Tuning a minibinder against a thioesterase domain protein

The target is a thioesterase domain-containing protein from Gammaproteobacteria. Its binding site spans helices, loops and a short stretch of strand, mixing hydrophobic side chains with charged ones.

The target sequence: MKDLMARVAEARRSGDPDALVALIPYARLLGISFSEAGGALEFRLAFREGNVGNPHLPALHGGVIGAFMENAAVLHLLWTQQASRVPKVVDFSIDYLRPGRPETLCAACDVRRQGRRVANVAVQAWQLDEAGERREVASARCHFLLADPEAESAGI

The starting design, an 85-residue minibinder: SELEYLYKLFVLQLLSMLRSASSEEEKESVKELARKHFKQIAKQLKELEGDKAEEIVDKVEKEIGSKSPELGELIEEFKETLREQ

In silico complex, binder last:
Amino acid sequence: MKDLMARVAEARRSGDPDALVALIPYARLLGISFSEAGGALEFRLAFREGNVGNPHLPALHGGVIGAFMENAAVLHLLWTQQASRVPKVVDFSIDYLRPGRPETLCAACDVRRQGRRVANVAVQAWQLDEAGERREVASARCHFLLADPEAESAGI
Amino acid sequence: SELEYLYKLFVLQLLSMLRSASSEEEKESVKELARKHFKQIAKQLKELEGDKAEEIVDKVEKEIGSKSPELGELIEEFKETLREQ
């Protein structure tokens, strides 16, 4: 039987982040990648080469940054836990702190609360300056439902 | 299904990007970005949902109530791609 969550589990077991990204349509659309180093996940949104600085191409604007950070949170939860369901976004708030440059945007997630039914995930997005230091671009909070309310409420 | 939910997020993101576009050139760039991924996404839907794939696309379209001609055009193009899988 074909089952999305079975494919998520296989991707996690394989240790191949790209296998997981491929299962999420708009993470694939954005070209998101991620890697693990020292027990932490770092997410990357590569900027398309070629027309850097052209004002008529899709640039790093609020909608793209927000979508990237939301996807990073979903990917983080899918990669780090053995959930039976896709985490469902019920609230997403974002503070835009600095303009995104036409360069790679990085993000990391901090799971602020992890319950059976809910998770609160904080996301920080940044770019590197000339000195290689982080320059924060945006900060977001995501509120997820982790379990299917119908499946869980069957026992109440 | 789980893939139905992820497909809905995909469509909502496209709508958000189209609404954020400030020029016809930006709208066209969003459309070209989406089209680039249609074949792979359609294959995924067919592999996981089989004959129900187009039903899912129709259901999501009705739930979102597309208010963008550009999104409507993209959804019809995606349905054509899906039928080819």

However plausible they look, the structures and binding effects here are all computed predictions, not measurements. Each round mutates the incumbent, the best binder so far.

Problem: Is aspartate in place of Glu2 predicted to improve on the starting design?

Solution: Yes, and it becomes the incumbent. At the start of helix 1, the shorter acid keeps the salt bridge to target Arg85 and the hydrogen bond to the backbone of target Val86. It gives up target Leu4 and Met5, and binder Gln44 also loses contacts, so the gain has no obvious structural explanation.

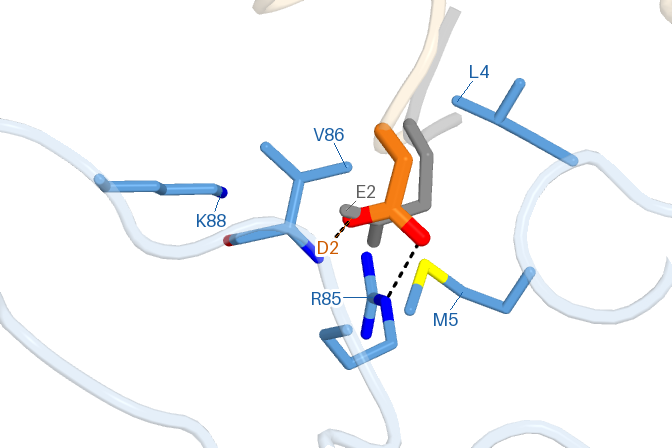
Aspartate (orange) in place of Glu2 (gray), with target residues including Arg85 and Val86 in blue. In every panel, a dashed line is a polar contact in that particular model; some don't hold up in repeat predictions, and the text doesn't count them.

Problem: Does phenylalanine in place of Leu48 strengthen predicted binding?

Solution: No, it stays about the same, and Leu48 remains. On helix 2, the ring adds target Lys2 and Asp3 to the existing contacts with target Leu4 and Arg7. Touching more residues need not help.

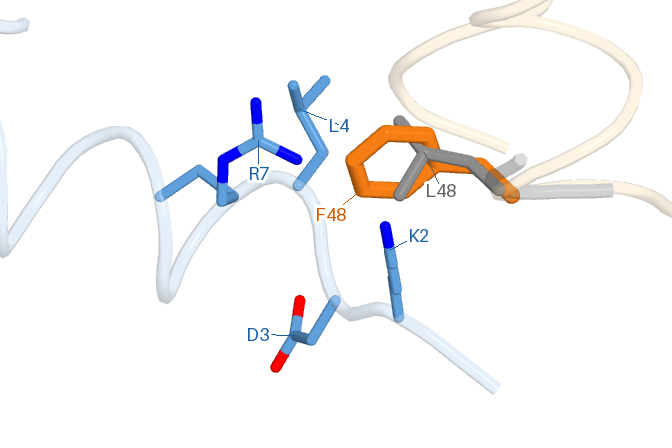
Phenylalanine in place of Leu48, with target Lys2, Asp3, Leu4 and Arg7.

Problem: What is the call on glutamine in place of Leu9: keep, cut or indifferent?

Solution: Keep, since predicted binding improves. Either side chain only grazes target Glu70 from helix 1. A polar amide may suit that charged neighbor better, though no new contact accounts for the gain.

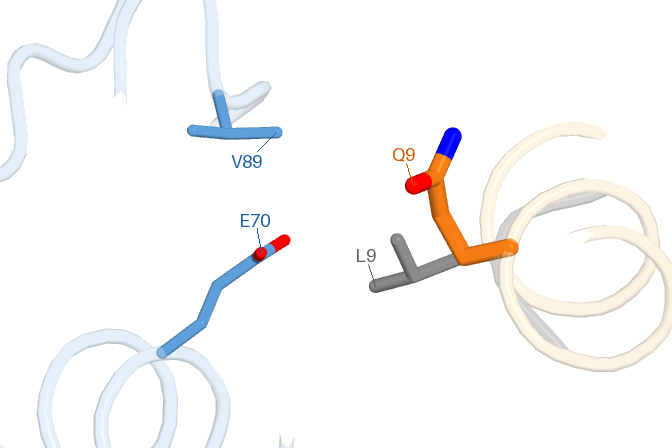
Glutamine in place of Leu9, with target Glu70 and Val89.

Problem: What should we expect from histidine in place of Phe10, phenylalanine in place of Met17 and methionine in place of Leu33?

Solution: A steep predicted decline, so the incumbent stands. The variant cannot be placed reliably on the target. Phe10, on helix 1, normally rests against target Pro25, Tyr26 and Leu29, a patch that may disfavor polar histidine. The other mutations could also contribute, as binder Leu33 shares the Leu29 contact.

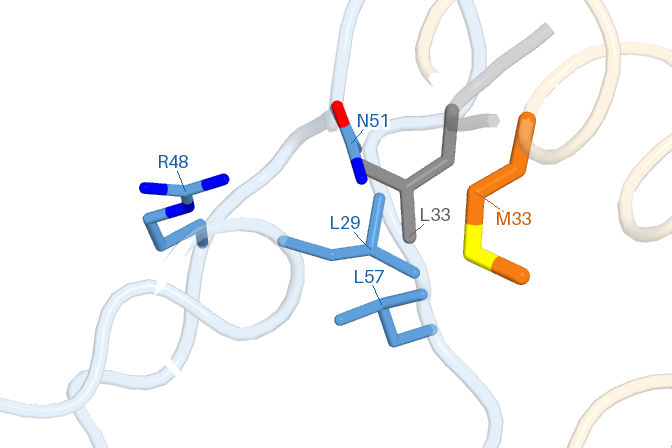
Methionine in place of Leu33, with target Leu29, Arg48, Asn51 and Leu57.

Problem: Are glutamate in place of Tyr5 and tyrosine in place of Leu14 likely to make the binder stickier?

Solution: No, it is predicted to be far less sticky, and both are dropped. No dependable binding mode emerges. Tyr5 lies against target Val86 and Lys88 and hydrogen bonds to the backbone of target Val89. Glutamate may fail at that double job, or the larger residue 14 may crowd target Leu29.

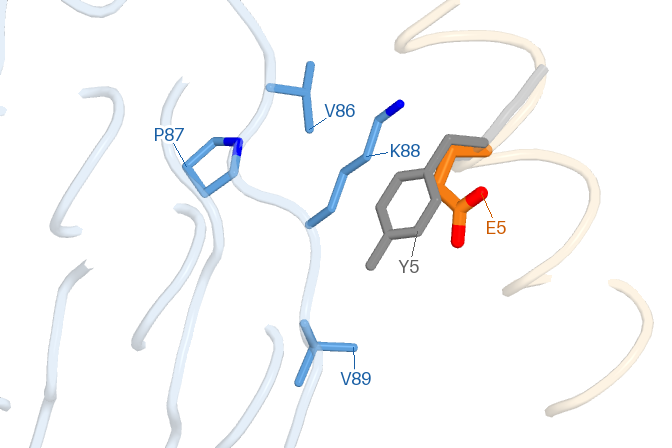
Glutamate in place of Tyr5, overlaid on the incumbent's pose, with target Val86 through Val89.

Problem: How would alanine in place of Leu3, arginine in place of Lys36 and alanine in place of Ile41 change the interaction?

Solution: Hardly at all in the prediction, so the incumbent stays. Arg36 gains a hydrogen bond to the backbone of target Val52, while Ala41 scarcely reaches target Pro25 and binder Leu6 loses target Ile24. Residue 3 remains marginal. The gain and losses may cancel.

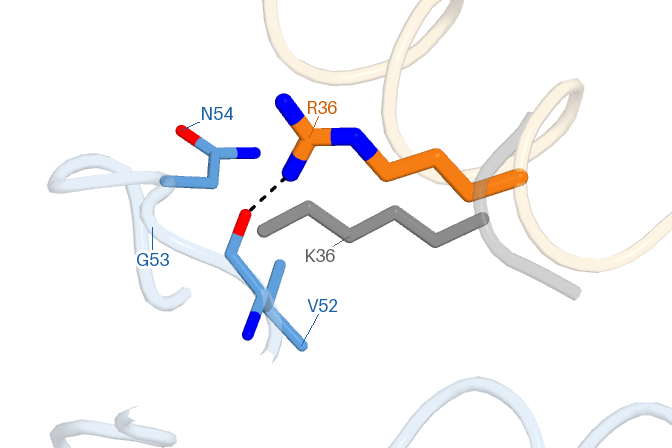
Arginine in place of Lys36, with target Val52, Gly53 and Asn54.

Problem: Are arginine in place of Ser1, proline in place of Leu6 and tyrosine in place of Phe10 predicted to improve on the incumbent?

Solution: No, they are a large step backward and are discarded. The modelled placement becomes uncertain. Leu6 nestles against target Ile24, Pro25 and Val86, and proline could both remove that packing and distort helix 1, although this round does not isolate it.

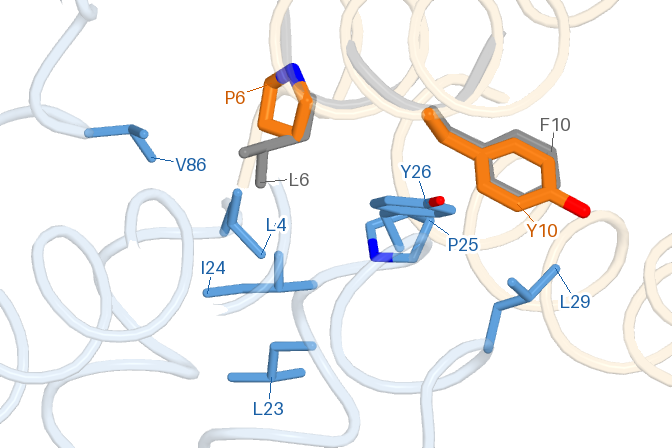
Proline in place of Leu6 and tyrosine in place of Phe10, overlaid on the incumbent's pose, with target Ile24, Pro25 and Tyr26.

Problem: Do tyrosine in place of Leu6 and methionine in place of Gln13 strengthen binding?

Solution: No, predicted binding gets much weaker, and neither is kept. With no trustworthy complex to inspect, one guess is that tyrosine is too bulky for leucine's hydrophobic niche. Changing Gln13, which leans on target Tyr26, may matter too.

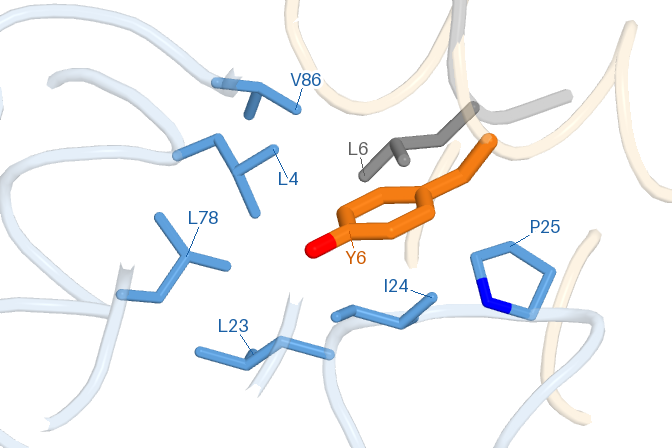
Tyrosine in place of Leu6, overlaid on the incumbent's pose, with target Ile24, Pro25 and Val86.

Problem: Keep, cut or indifferent on phenylalanine in place of Tyr5, tryptophan in place of Phe10 and leucine in place of Gln13?

Solution: Cut, because predicted binding worsens sharply. Three contacting residues on helix 1 change together, leaving no convincing fit. Phenylalanine lacks the hydroxyl that probably bonds to target Val89, and tryptophan may overfill the space beside target Tyr26.

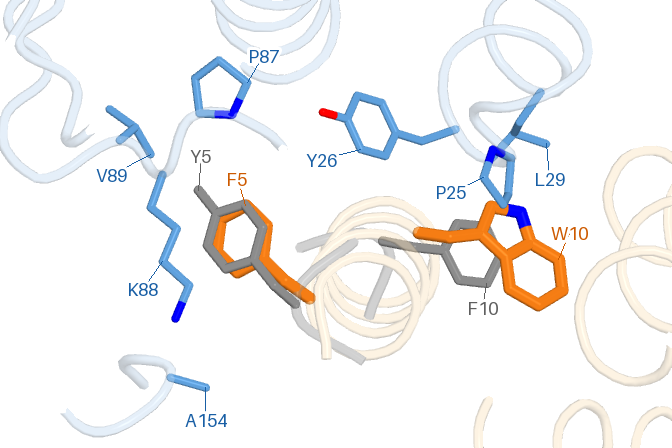
Phenylalanine in place of Tyr5 and tryptophan in place of Phe10, with target Tyr26, Leu29, Lys88 and Val89.

Problem: What outcome would you anticipate from tyrosine in place of Phe10 and lysine in place of Glu26?

Solution: A decline in predicted binding, so the incumbent holds. Tyr10 still covers target Pro25, Tyr26 and Leu29, while binder residue 26, on helix 2, loses only glancing contacts. Burying a hydroxyl may be costly, but the charge reversal cannot be excluded.

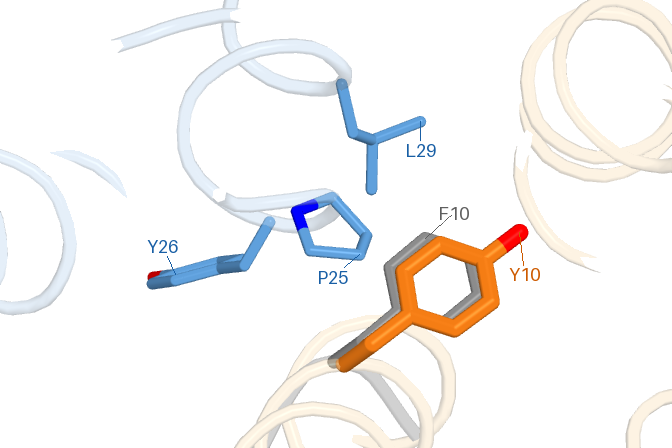
Tyrosine in place of Phe10, with target Pro25, Tyr26 and Leu29.

Problem: Are arginine in place of Ser29 and glutamine in place of His37 likely to make the binder stickier?

Solution: Yes, it is predicted to be stickier, and both join the incumbent. On helix 2, Gln37 retains histidine's packing against target Arg28 and Leu29 and adds a hydrogen bond to that arginine. Binder Arg29 merely brushes target Pro55 and His56, making the new bond the likelier, though unproven, cause.

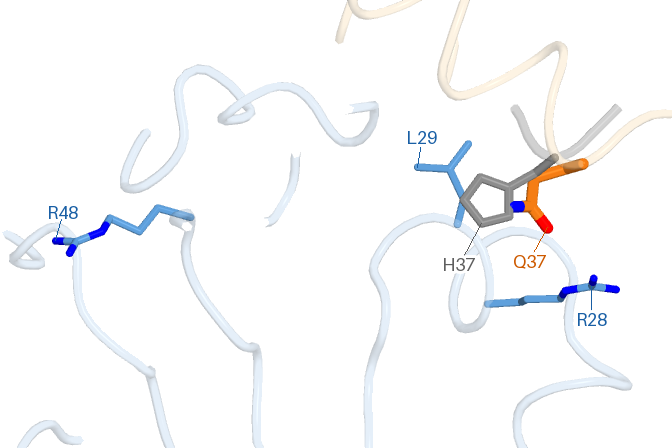
Glutamine in place of His37, with target Arg28, Leu29 and Arg48.

Problem: How would glycine in place of Gln13, serine in place of Arg29 and asparagine in place of Gln37 change the interaction?

Solution: They are predicted to strengthen it, and all carry forward. Asn37 keeps the hydrogen bond to target Arg28 and the contact with target Leu29. Binder residues 13 and 17 ease off target Tyr26, while binder Leu14 settles against target Leu29. The helices may seat better, but no single mutation can claim the credit.

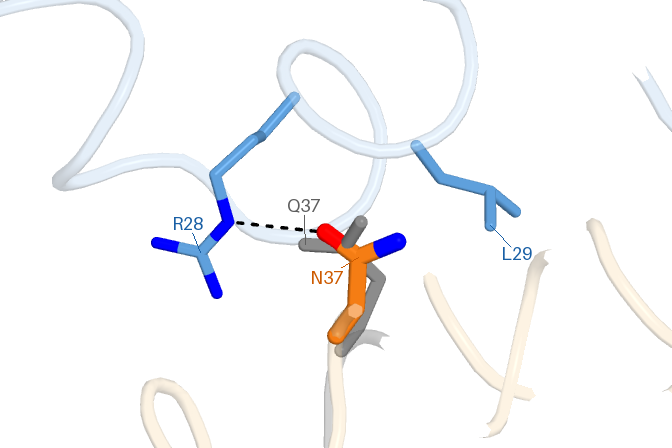
Asparagine in place of Gln37, with target Arg28 and Leu29.

Problem: Are tyrosine in place of Ala34 and tryptophan in place of Glu47 predicted to beat the incumbent?

Solution: No, this is a major predicted setback, and both are rejected. The binder's position is unresolved. Tryptophan cannot make Glu47's salt bridge to target Arg7, and tyrosine may not fit where little Ala34 sits near target Leu29.

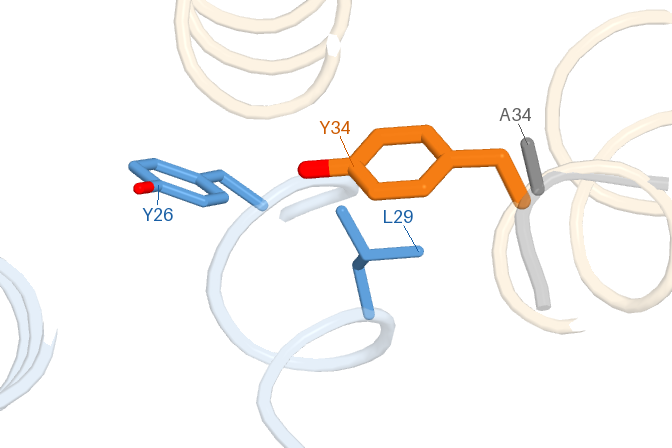
Tyrosine in place of Ala34, overlaid on the incumbent's pose, with target Tyr26 and Leu29.

Problem: Do leucine in place of Phe10, threonine in place of Met17 and valine in place of Ala34 strengthen binding?

Solution: No, computed binding is far weaker, and the incumbent stays. No reliable arrangement appears. All three positions border target Leu29, so losing the ring and adding two beta-branched residues, which suit helices less well, may spoil that packing.

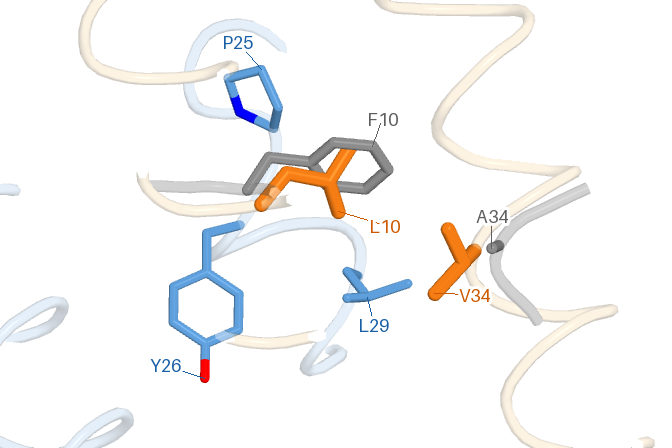
Leucine in place of Phe10 and valine in place of Ala34, overlaid on the incumbent's pose, with target Pro25, Tyr26 and Leu29.

Problem: What is the call on leucine in place of Asp2: keep, cut or indifferent?

Solution: Cut, as predicted binding falls steeply. This mutation alone leaves the binder without a credible placement. Leucine cannot form the salt bridge to target Arg85 that both aspartate and glutamate make, suggesting that the charge anchors this end of helix 1.

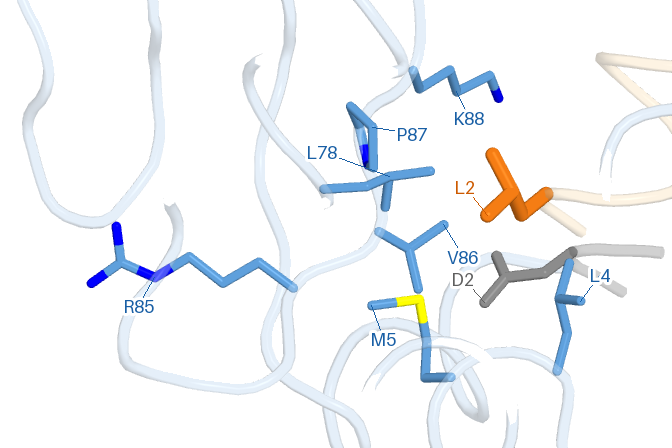
Leucine in place of Asp2, with target Leu4, Met5, Arg85 and Val86.

The best design comes from round 12. It carries Asp2, Gln9, Gly13 and Asn37, and is predicted to bind far better than the start.

Its sequence: SDLEYLYKQFVLGLLSMLRSASSEEEKESVKELARKNFKQIAKQLKELEGDKAEEIVDKVEKEIGSKSPELGELIEEFKETLREQ

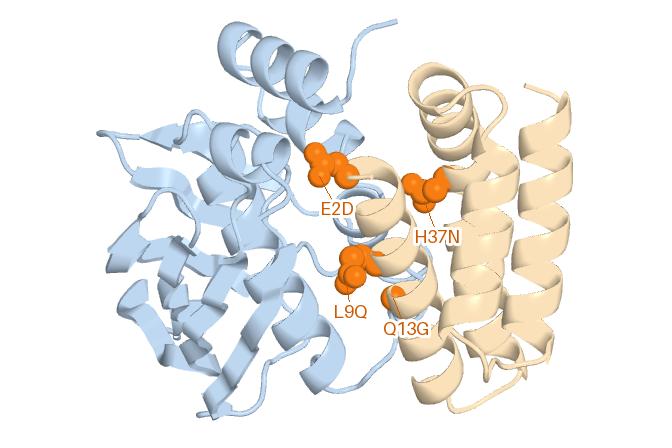
The final complex, with the target pale blue, the binder pale orange and side chains that differ from the start as orange spheres.

On binder helix 1, the predictions favor a short acid at position 2 for target Arg85, and glutamine over leucine at 9, near target Glu70. They also favor retaining Tyr5 against the target's strand, Leu6 against its Ile24, Pro25 and Val86, and Phe10 against its Pro25, Tyr26 and Leu29.

On helix 2, they favor an amide at 37 for target Arg28 and retaining the acid at 47 for target Arg7, with binder Leu33 joining Leu14 and Met17 around target Leu29. Extra bulk at 48 brings no predicted benefit. The clearest thing to avoid is trading the acid at 2 for a hydrophobic residue. Replacing Tyr5, Leu6 or Phe10, or enlarging Ala34, also looks unfavorable, though that evidence, like that for 37 and 47, comes only from combined mutations.